# Designing a minibinder for a bacterial acetyltransferase

How does a small protein hold on to a surface crowded with lysines and arginines? Their side chains are long, flexible and comfortable in water, so a partner has to repay the cost of pinning them down. The site considered here, on a bacterial acetyltransferase (GNAT) domain-containing protein, mixed such residues with nonpolar ones and a stretch of loop.

Target sequence: MPTLHFEQIQALKLPLIKRFYKQHYPAAKPKSDELIIAAYQQEQIKAVVRFRTIAGSRLLTGMAVASTNRGQGIGYQLLIYCKEHIMKHMDYCFAYPHLTSFYGKGNFRILSLEQLPAELQLLLQRYQANGKDLIPMQYIEGLY

Starting minibinder, 68 residues: NEEEEESEEEEERDKRRVNEAERAILDENPEARVEYKKIRGDELDYEKLLKDGEITERVMRLLDAAQQ

Folding the sequences together gives this model.
Amino acid sequence: MPTLHFEQIQALKLPLIKRFYKQHYPAAKPKSDELIIAAYQQEQIKAVVRFRTIAGSRLLTGMAVASTNRGQGIGYQLLIYCKEHIMKHMDYCFAYPHLTSFYGKGNFRILSLEQLPAELQLLLQRYQANGKDLIPMQYIEGLY
Amino acid sequence: NEEEEESEEEEERDKRRVNEAERAILDENPEARVEYKKIRGDELDYEKLLKDGEITERVMRLLDAAQQ
Repeated sequence: MPTLHFEQIQALKLPLIKRFYKQHYPAAKPKSDELIIAAYQQEQIKAVVRFRTIAGSRLLTGMAVASTNRGQGIGYQLLIYCKEHIMKHMDYCFAYPHLTSFYGKGNFRILSLEQLPAELQLLLQRYQANGKDLIPMQYIEGLY
Repeated sequence: NEEEEESEEEEERDKRRVNEAERAILDENPEARVEYKKIRGDELDYEKLLKDGEITERVMRLLDAAQQ
């Protein structure tokens, strides 16, 4: 596999990220105040993930791999880059059931709803009320 | 993943931040401003960046180089 390079995306480059999502994951709506990490291969964006600040916490969201490059471990490598360089306590994600083992590789562990900070509880409940079968998880610092 | 909502206020904030960042770089880099005009003309146009990927890539490369 060609070498991946990782970049924390500056707000100036938001149009590139919006175009990536429009093409590969149209449901995602990136914002300029999110921490956005992109993986590049051969000078092209191949994967993106975002950390959105919500009160005193961050929500990892919008993990997407270019549709033509899925199944090559790019999403895993981006997750591991984030584990090593970006993630901290008070980082959470909402995962579909079939993805909890994937996020577990990034040291996320399943939570009950009651263990979420209040603002994240409200957000998860809104998604679940809209029919999204999402499971809350939290990054556990120092887990190997 | 879940479908996310985008408010008009957040969209306008995003447009403003991108335009301000572009203007700041161009104000400090006259040669980059000349090249920028060749690509996009005189106006900062966030919507055009969203619509045309070739223009987006050329503009971002130009602005990255100007910041070196």

All structures and binding outcomes here came from computation, not measurement. Each variant was made from, and compared with, the best design up to that point, called the baseline.

1. With D45G, predicted binding to the target dropped. The replacement removed an acidic side chain from a binder loop, but neither the starting design nor the variant could be placed reliably on the target, so no contact could explain the result. The starting design remained the baseline.

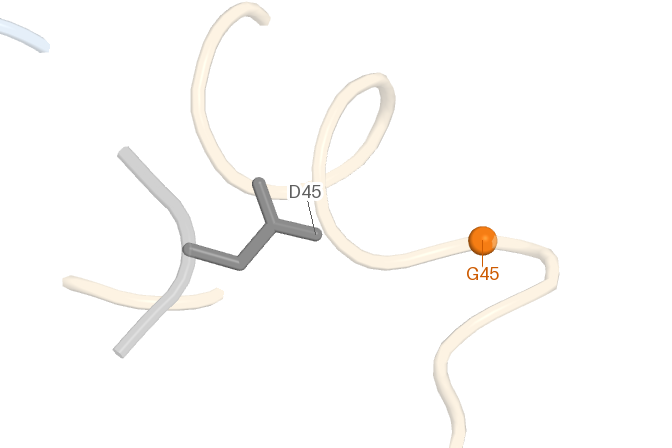
D45G, with the old binder laid onto the new pose, the old side chain gray and the new one orange; target residues, blue in close-ups, were too distant to draw. Each close-up shows one of several predicted models, with close polar atoms joined by dashes; a bond that most other predictions lack is treated as absent in the text.

2. The variant combining D52E, G53S and E57I was predicted to bind worse and was discarded. These replacements lay in the binder's fourth helix and the loop before it. Its position on the target was still uncertain, which left the cause unknown.

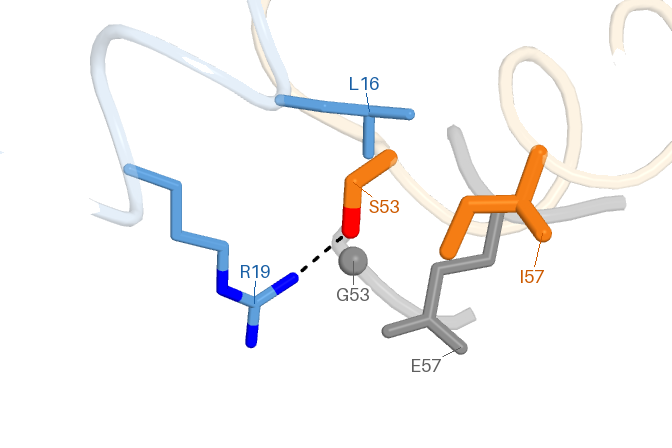
G53S and E57I near target Leu16 and Arg19, with the old binder laid onto the new pose.

3. Introducing N1G, E22M and R40Q greatly raised predicted affinity, and all three entered the baseline. Their own contacts did little to explain it. Binder Gly1 only grazed target Tyr25 and Tyr96, while Met22 in the first helix and Gln40 in the second made no lasting contact. The effect may have been indirect, through the binder's fold or placement, and no single replacement could be credited.

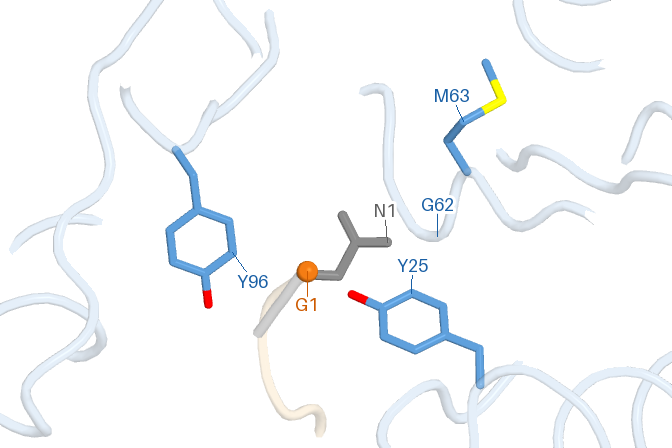
N1G with target Tyr25, Gly62, Met63 and Tyr96.

4. With G1D, E4D and K48E, computed binding fell, and the baseline stood. In the binder's N-terminal loop, Glu4 had formed a salt bridge with target Arg50 and hydrogen bonds to Thr61 and the backbone of Ala27 and Lys29. Aspartate, one carbon shorter, merely brushed Lys29. Binder Asp1 gained a backbone hydrogen bond to target Tyr25, binder Glu3 took over Arg50, and position 48 stayed out of contact. Lost reach at position 4 seemed the likeliest cause, though it was not isolated.

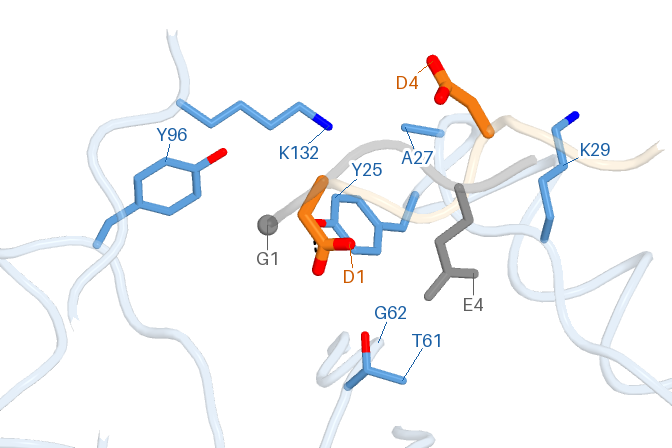
E4D and G1D with target residues including Tyr25, Ala27, Lys29 and Thr61.

5. The E6Y variant was a keeper, predicted to bind better. Glu6, in the same binder loop, had made a salt bridge with target Lys18 and rested against Lys29 and Lys31. Tyrosine hydrogen-bonded to Lys18 and lay against all three. Lysine carries its charge on a hydrocarbon stem, and covering those stems with a ring may have outweighed the salt bridges to Lys18 lost from binder positions 6 and 14.

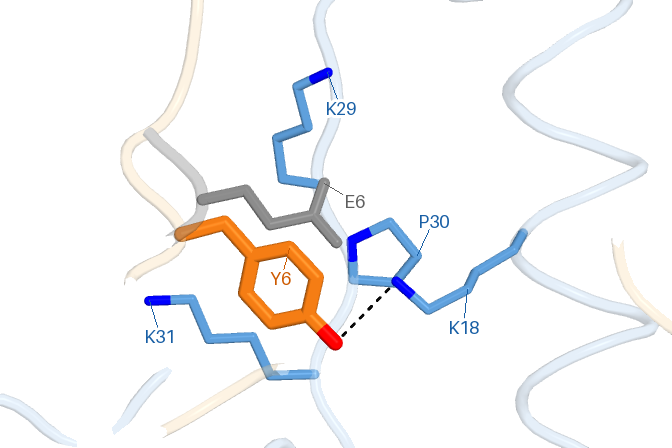
E6Y with target Lys18, Lys29, Pro30 and Lys31.

6. Putting E4H into the binder sharply lowered its predicted affinity, so glutamate stayed. In this baseline, binder Glu4 paired with both Arg50 and Arg52 of the target and hydrogen-bonded to Thr61 and the nearby loop backbone. Histidine kept only a faint contact with target Lys29. Because this replacement came alone, it was good evidence that the position depended on glutamate, probably for its negative charge and reach.

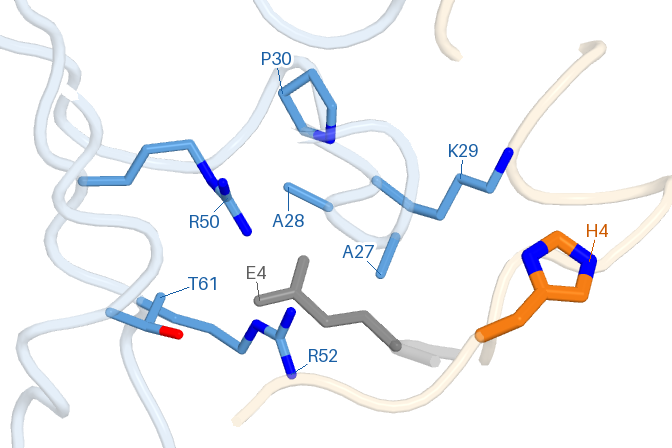
E4H with target residues including Ala27, Lys29, Arg50, Arg52 and Thr61.

7. Given E2F, L49F and T56W, modelled binding dropped steeply, and none was retained. Binder Phe2 spread across target Tyr127, Lys132 and Leu134, but Phe49 in the third helix lost leucine's contact with target Pro15. In the fourth helix, Trp56 touched target Leu12 in place of Arg19, Met60 left Pro15, and Asp64 lost its salt bridge to target Lys13. The bulky rings may have unseated these helices, although the blame could not be apportioned.

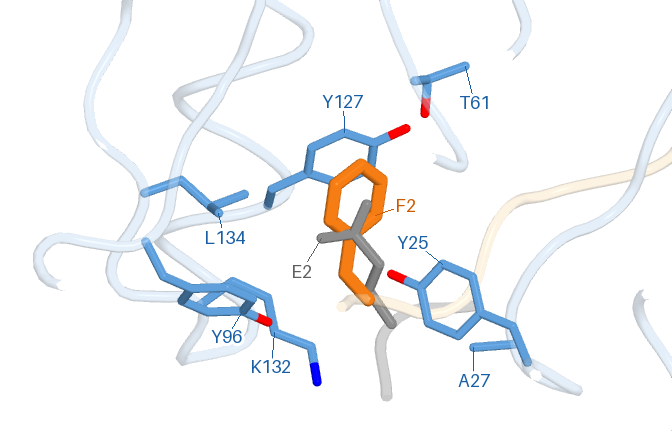
E2F with target residues including Tyr127, Lys132 and Leu134.

8. The D14S and Q67V variant was rejected, with far worse predicted binding. Asp14, in the binder's first helix, had nestled against target Leu14, Lys31 and Ser32, hydrogen-bonding to both the side chain and backbone of Ser32. Serine made only glancing contacts, and binder Tyr6 also let go of target Lys18. Since binder Gln67 had hardly reached the target, losing the aspartate probably mattered more.

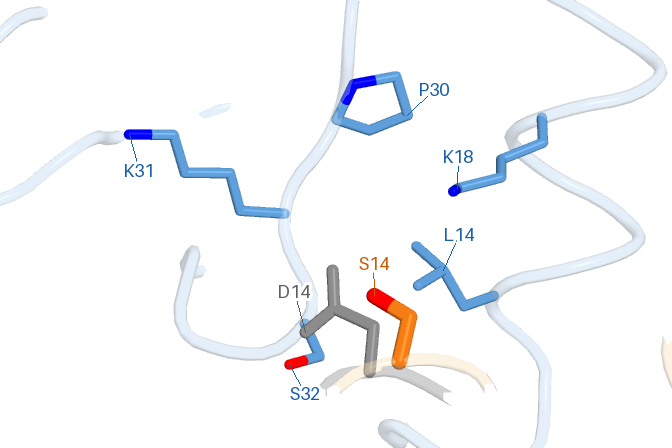
D14S with target Leu14, Lys18, Pro30, Lys31 and Ser32.

9. Introducing Y46V lowered the expected affinity, leaving the baseline unchanged. Tyr46, in the binder's third helix, had leaned on target Pro15, whereas valine made no stable contact, and binder Leu49 came away from the proline too. Aromatic rings often pack well against proline, and valine was probably too short to substitute.

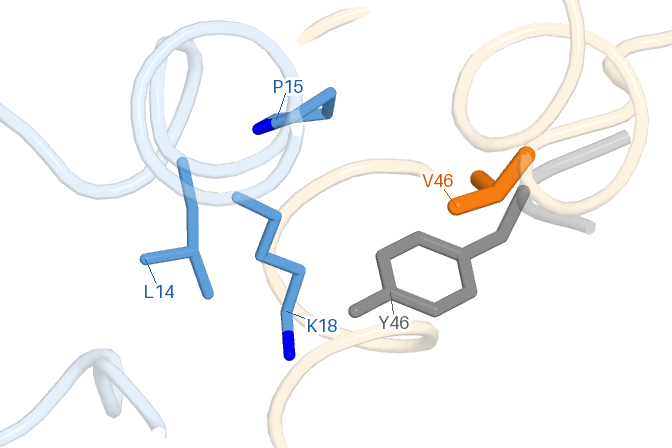
Y46V with target Leu14, Pro15 and Lys18.

10. With V18F and A21I in the first helix, predicted binding fell a long way, and both were discarded. Binder Phe18 kept valine's contact with target Pro15 and added Leu12, which position 21 touched before and after. Elsewhere, binder Glu4 lost its salt bridge to target Arg52, and binder Asp14 came off target Lys31. The added bulk may have shifted the helix at the expense of these other contacts.

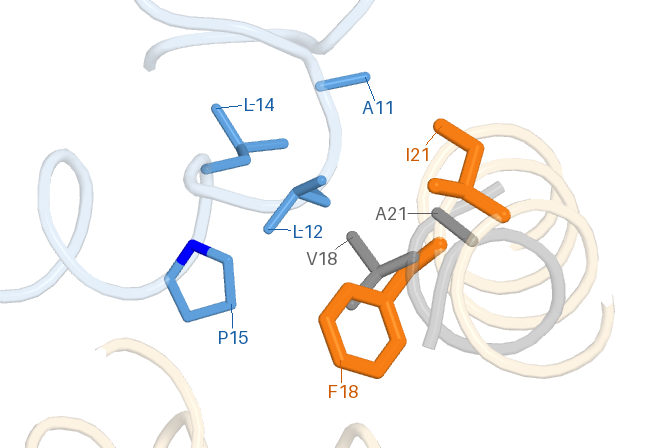
V18F and A21I with target Ala11, Leu12, Leu14 and Pro15.

11. The E3D and E10D variant became the new baseline, with better computed binding. The replaced residues offered no clear reason: loop residue Asp3 gave up a salt bridge to target Lys29, and Asp10 in the first helix simply preserved one to target Lys31. The benefit may have arisen nearby, where binder Asp14 regained its salt bridge to target Lys18 and binder Arg17 gained a hydrogen bond to the backbone of target Ser32.

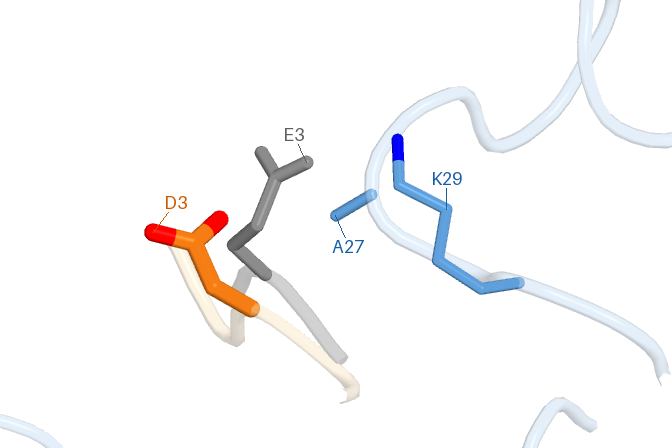
E3D with target Ala27 and Lys29.

12. Adding M22I and T56D reduced predicted affinity, and neither was carried forward. Binder position 22 only skimmed target Leu12 in either form. Thr56, however, had sat against target Pro15, Leu16 and Arg19, and aspartate withdrew, leaving binder Ile55 to take its place. A carboxylate is costly to strip of water, which plausibly made it a poor match for this largely nonpolar spot, despite the arginine.

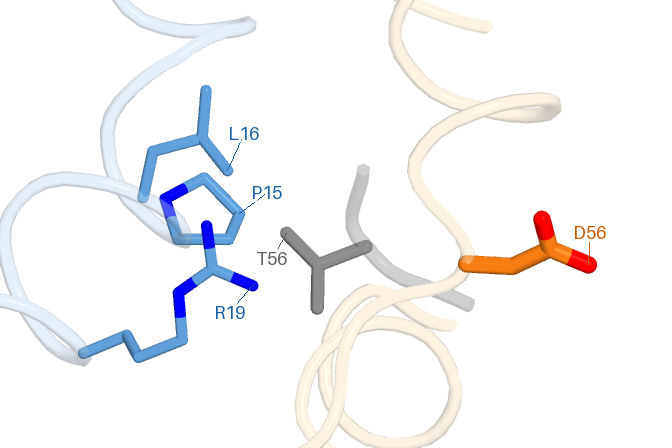
T56D with target Pro15, Leu16 and Arg19.

13. With G1N, modelled binding stayed about level, and the baseline kept glycine. The binder's first residue traded a fleeting contact with target Lys132 for one with Ala27. As this restored the original asparagine at little cost, it suggested that the gain in variant 3 owed more to E22M, R40Q or both, though the binder had changed since then.

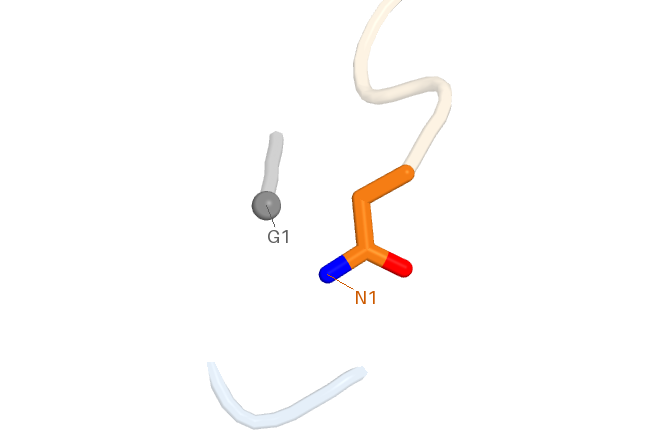
G1N, with the old binder laid onto the new pose and no target residue near enough to draw.

14. The M60Q variant was set aside, as it was predicted to bind worse. Met60, in the binder's fourth helix, had stretched across target Leu12, Lys13, Pro15 and Leu16. Glutamine hydrogen-bonded to the backbone of Leu12 but packed against only Lys13 and Leu16. The two side chains are similar in length, so the new bond apparently failed to repay the lost nonpolar contact.

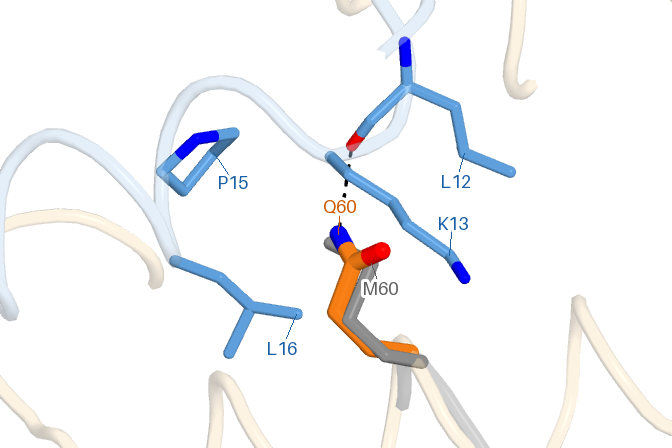
M60Q with target Leu12, Lys13, Pro15 and Leu16.

15. Introducing S7N, D10G and D64E lowered computed affinity, and the baseline held. Binder Asn7 scarcely met the target, and Glu64 kept the salt bridge to target Lys13 but approached the like charge of target Glu7. Gly10 lost the salt bridge to target Lys31, and glycine also tends to loosen helices. Binder Glu4 and Tyr6 shed contacts as well, so several things could have contributed.

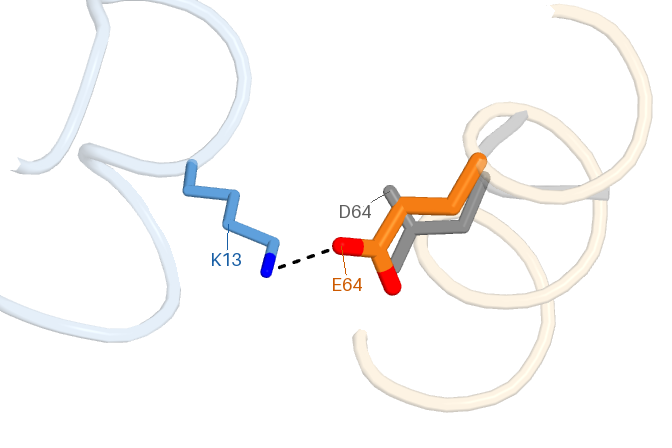
D64E with target Lys13.

16. Given R17F, predicted binding declined, so arginine was kept. From the binder's first helix, Arg17 had hydrogen-bonded to the side chain and backbone of target Ser32. Phenylalanine lay against Ser32 and Ala11 of the target, but its ring could not supply those bonds, which probably accounted for the loss.

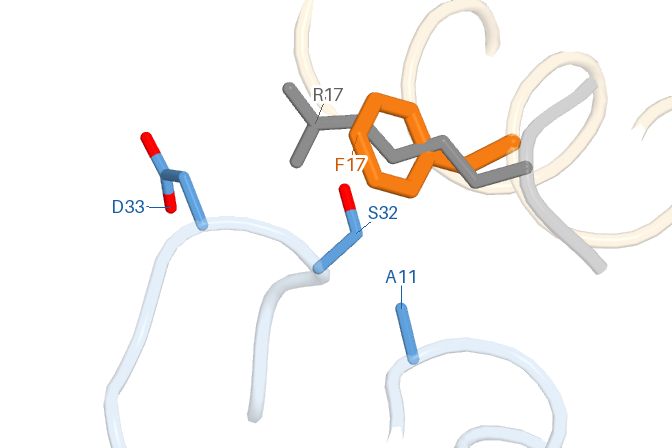
R17F with target Ala11, Ser32 and Asp33.

17. The V18A variant was predicted to bind far worse and was dropped. Binder Val18 had fitted against target Leu14 and Pro15, while alanine only brushed Ala11 and Leu12. Binder Leu50 also lost a backbone hydrogen bond to target Arg19. Together with variant 10, this suggested a snug space that alanine underfilled and phenylalanine may have overfilled.

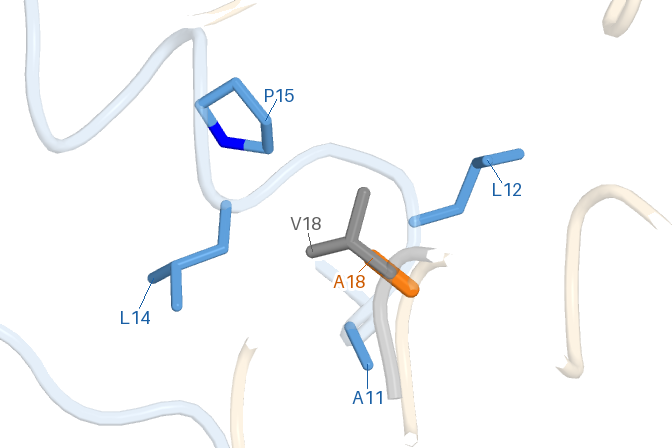
V18A with target Ala11, Leu12, Leu14 and Pro15.

18. Putting T56L into the binder raised its predicted affinity, and the replacement was kept. Leucine met the same target residues as threonine, Pro15, Leu16 and Arg19, while neighbouring binder Glu57 gained a salt bridge to Arg19. Some contacts elsewhere lapsed, including binder Leu50's backbone hydrogen bond to that arginine. A medium-sized nonpolar side chain seemed to suit the patch better than threonine, or than the aspartate and tryptophan tried alongside other replacements.

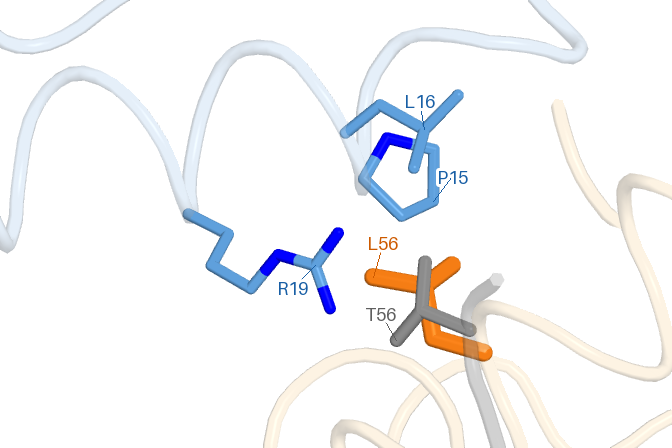
T56L with target Pro15, Leu16 and Arg19.

The best design overall was variant 18, which carried N1G, E3D, E6Y, E10D, E22M, R40Q and T56L. It was predicted to bind far better than the starting design, and its interface was modelled with confidence.

Final sequence: GEDEEYSEEDEERDKRRVNEAMRAILDENPEARVEYKKIQGDELDYEKLLKDGEILERVMRLLDAAQQ

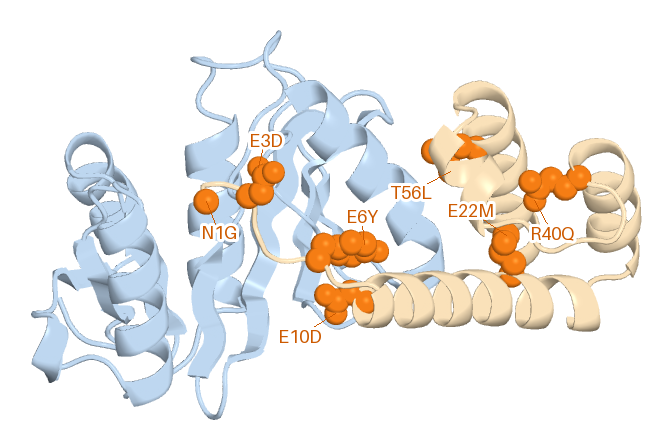
The whole final complex, with the target pale blue, the binder pale orange and the side chains that differ from the start as orange spheres.

On the charged and polar part of this target, the predictions favored precisely placed partners. Binder position 4 called for glutamate, reaching target Arg50, Thr61 and the loop backbone, and position 6 did better with tyrosine among the target's lysines. In the first helix, binder Asp14 and Arg17 held target Ser32, while Asp14 and Asp10 paired with target Lys18 and Lys31, respectively. The evidence for both aspartates came from combined replacements.

On the target's nonpolar patch of Leu12, Pro15 and Leu16, the predictions favored hydrophobic binder residues of fitting size: valine at 18, tyrosine at 46, leucine at 56 and methionine at 60. They argued against shrinking positions 18 or 46, putting polar groups at 56 or 60, and giving up the hydrogen bonds at 4, 14 or 17. Less certainly, they also argued against crowding positions 18, 49 or 56 with large rings.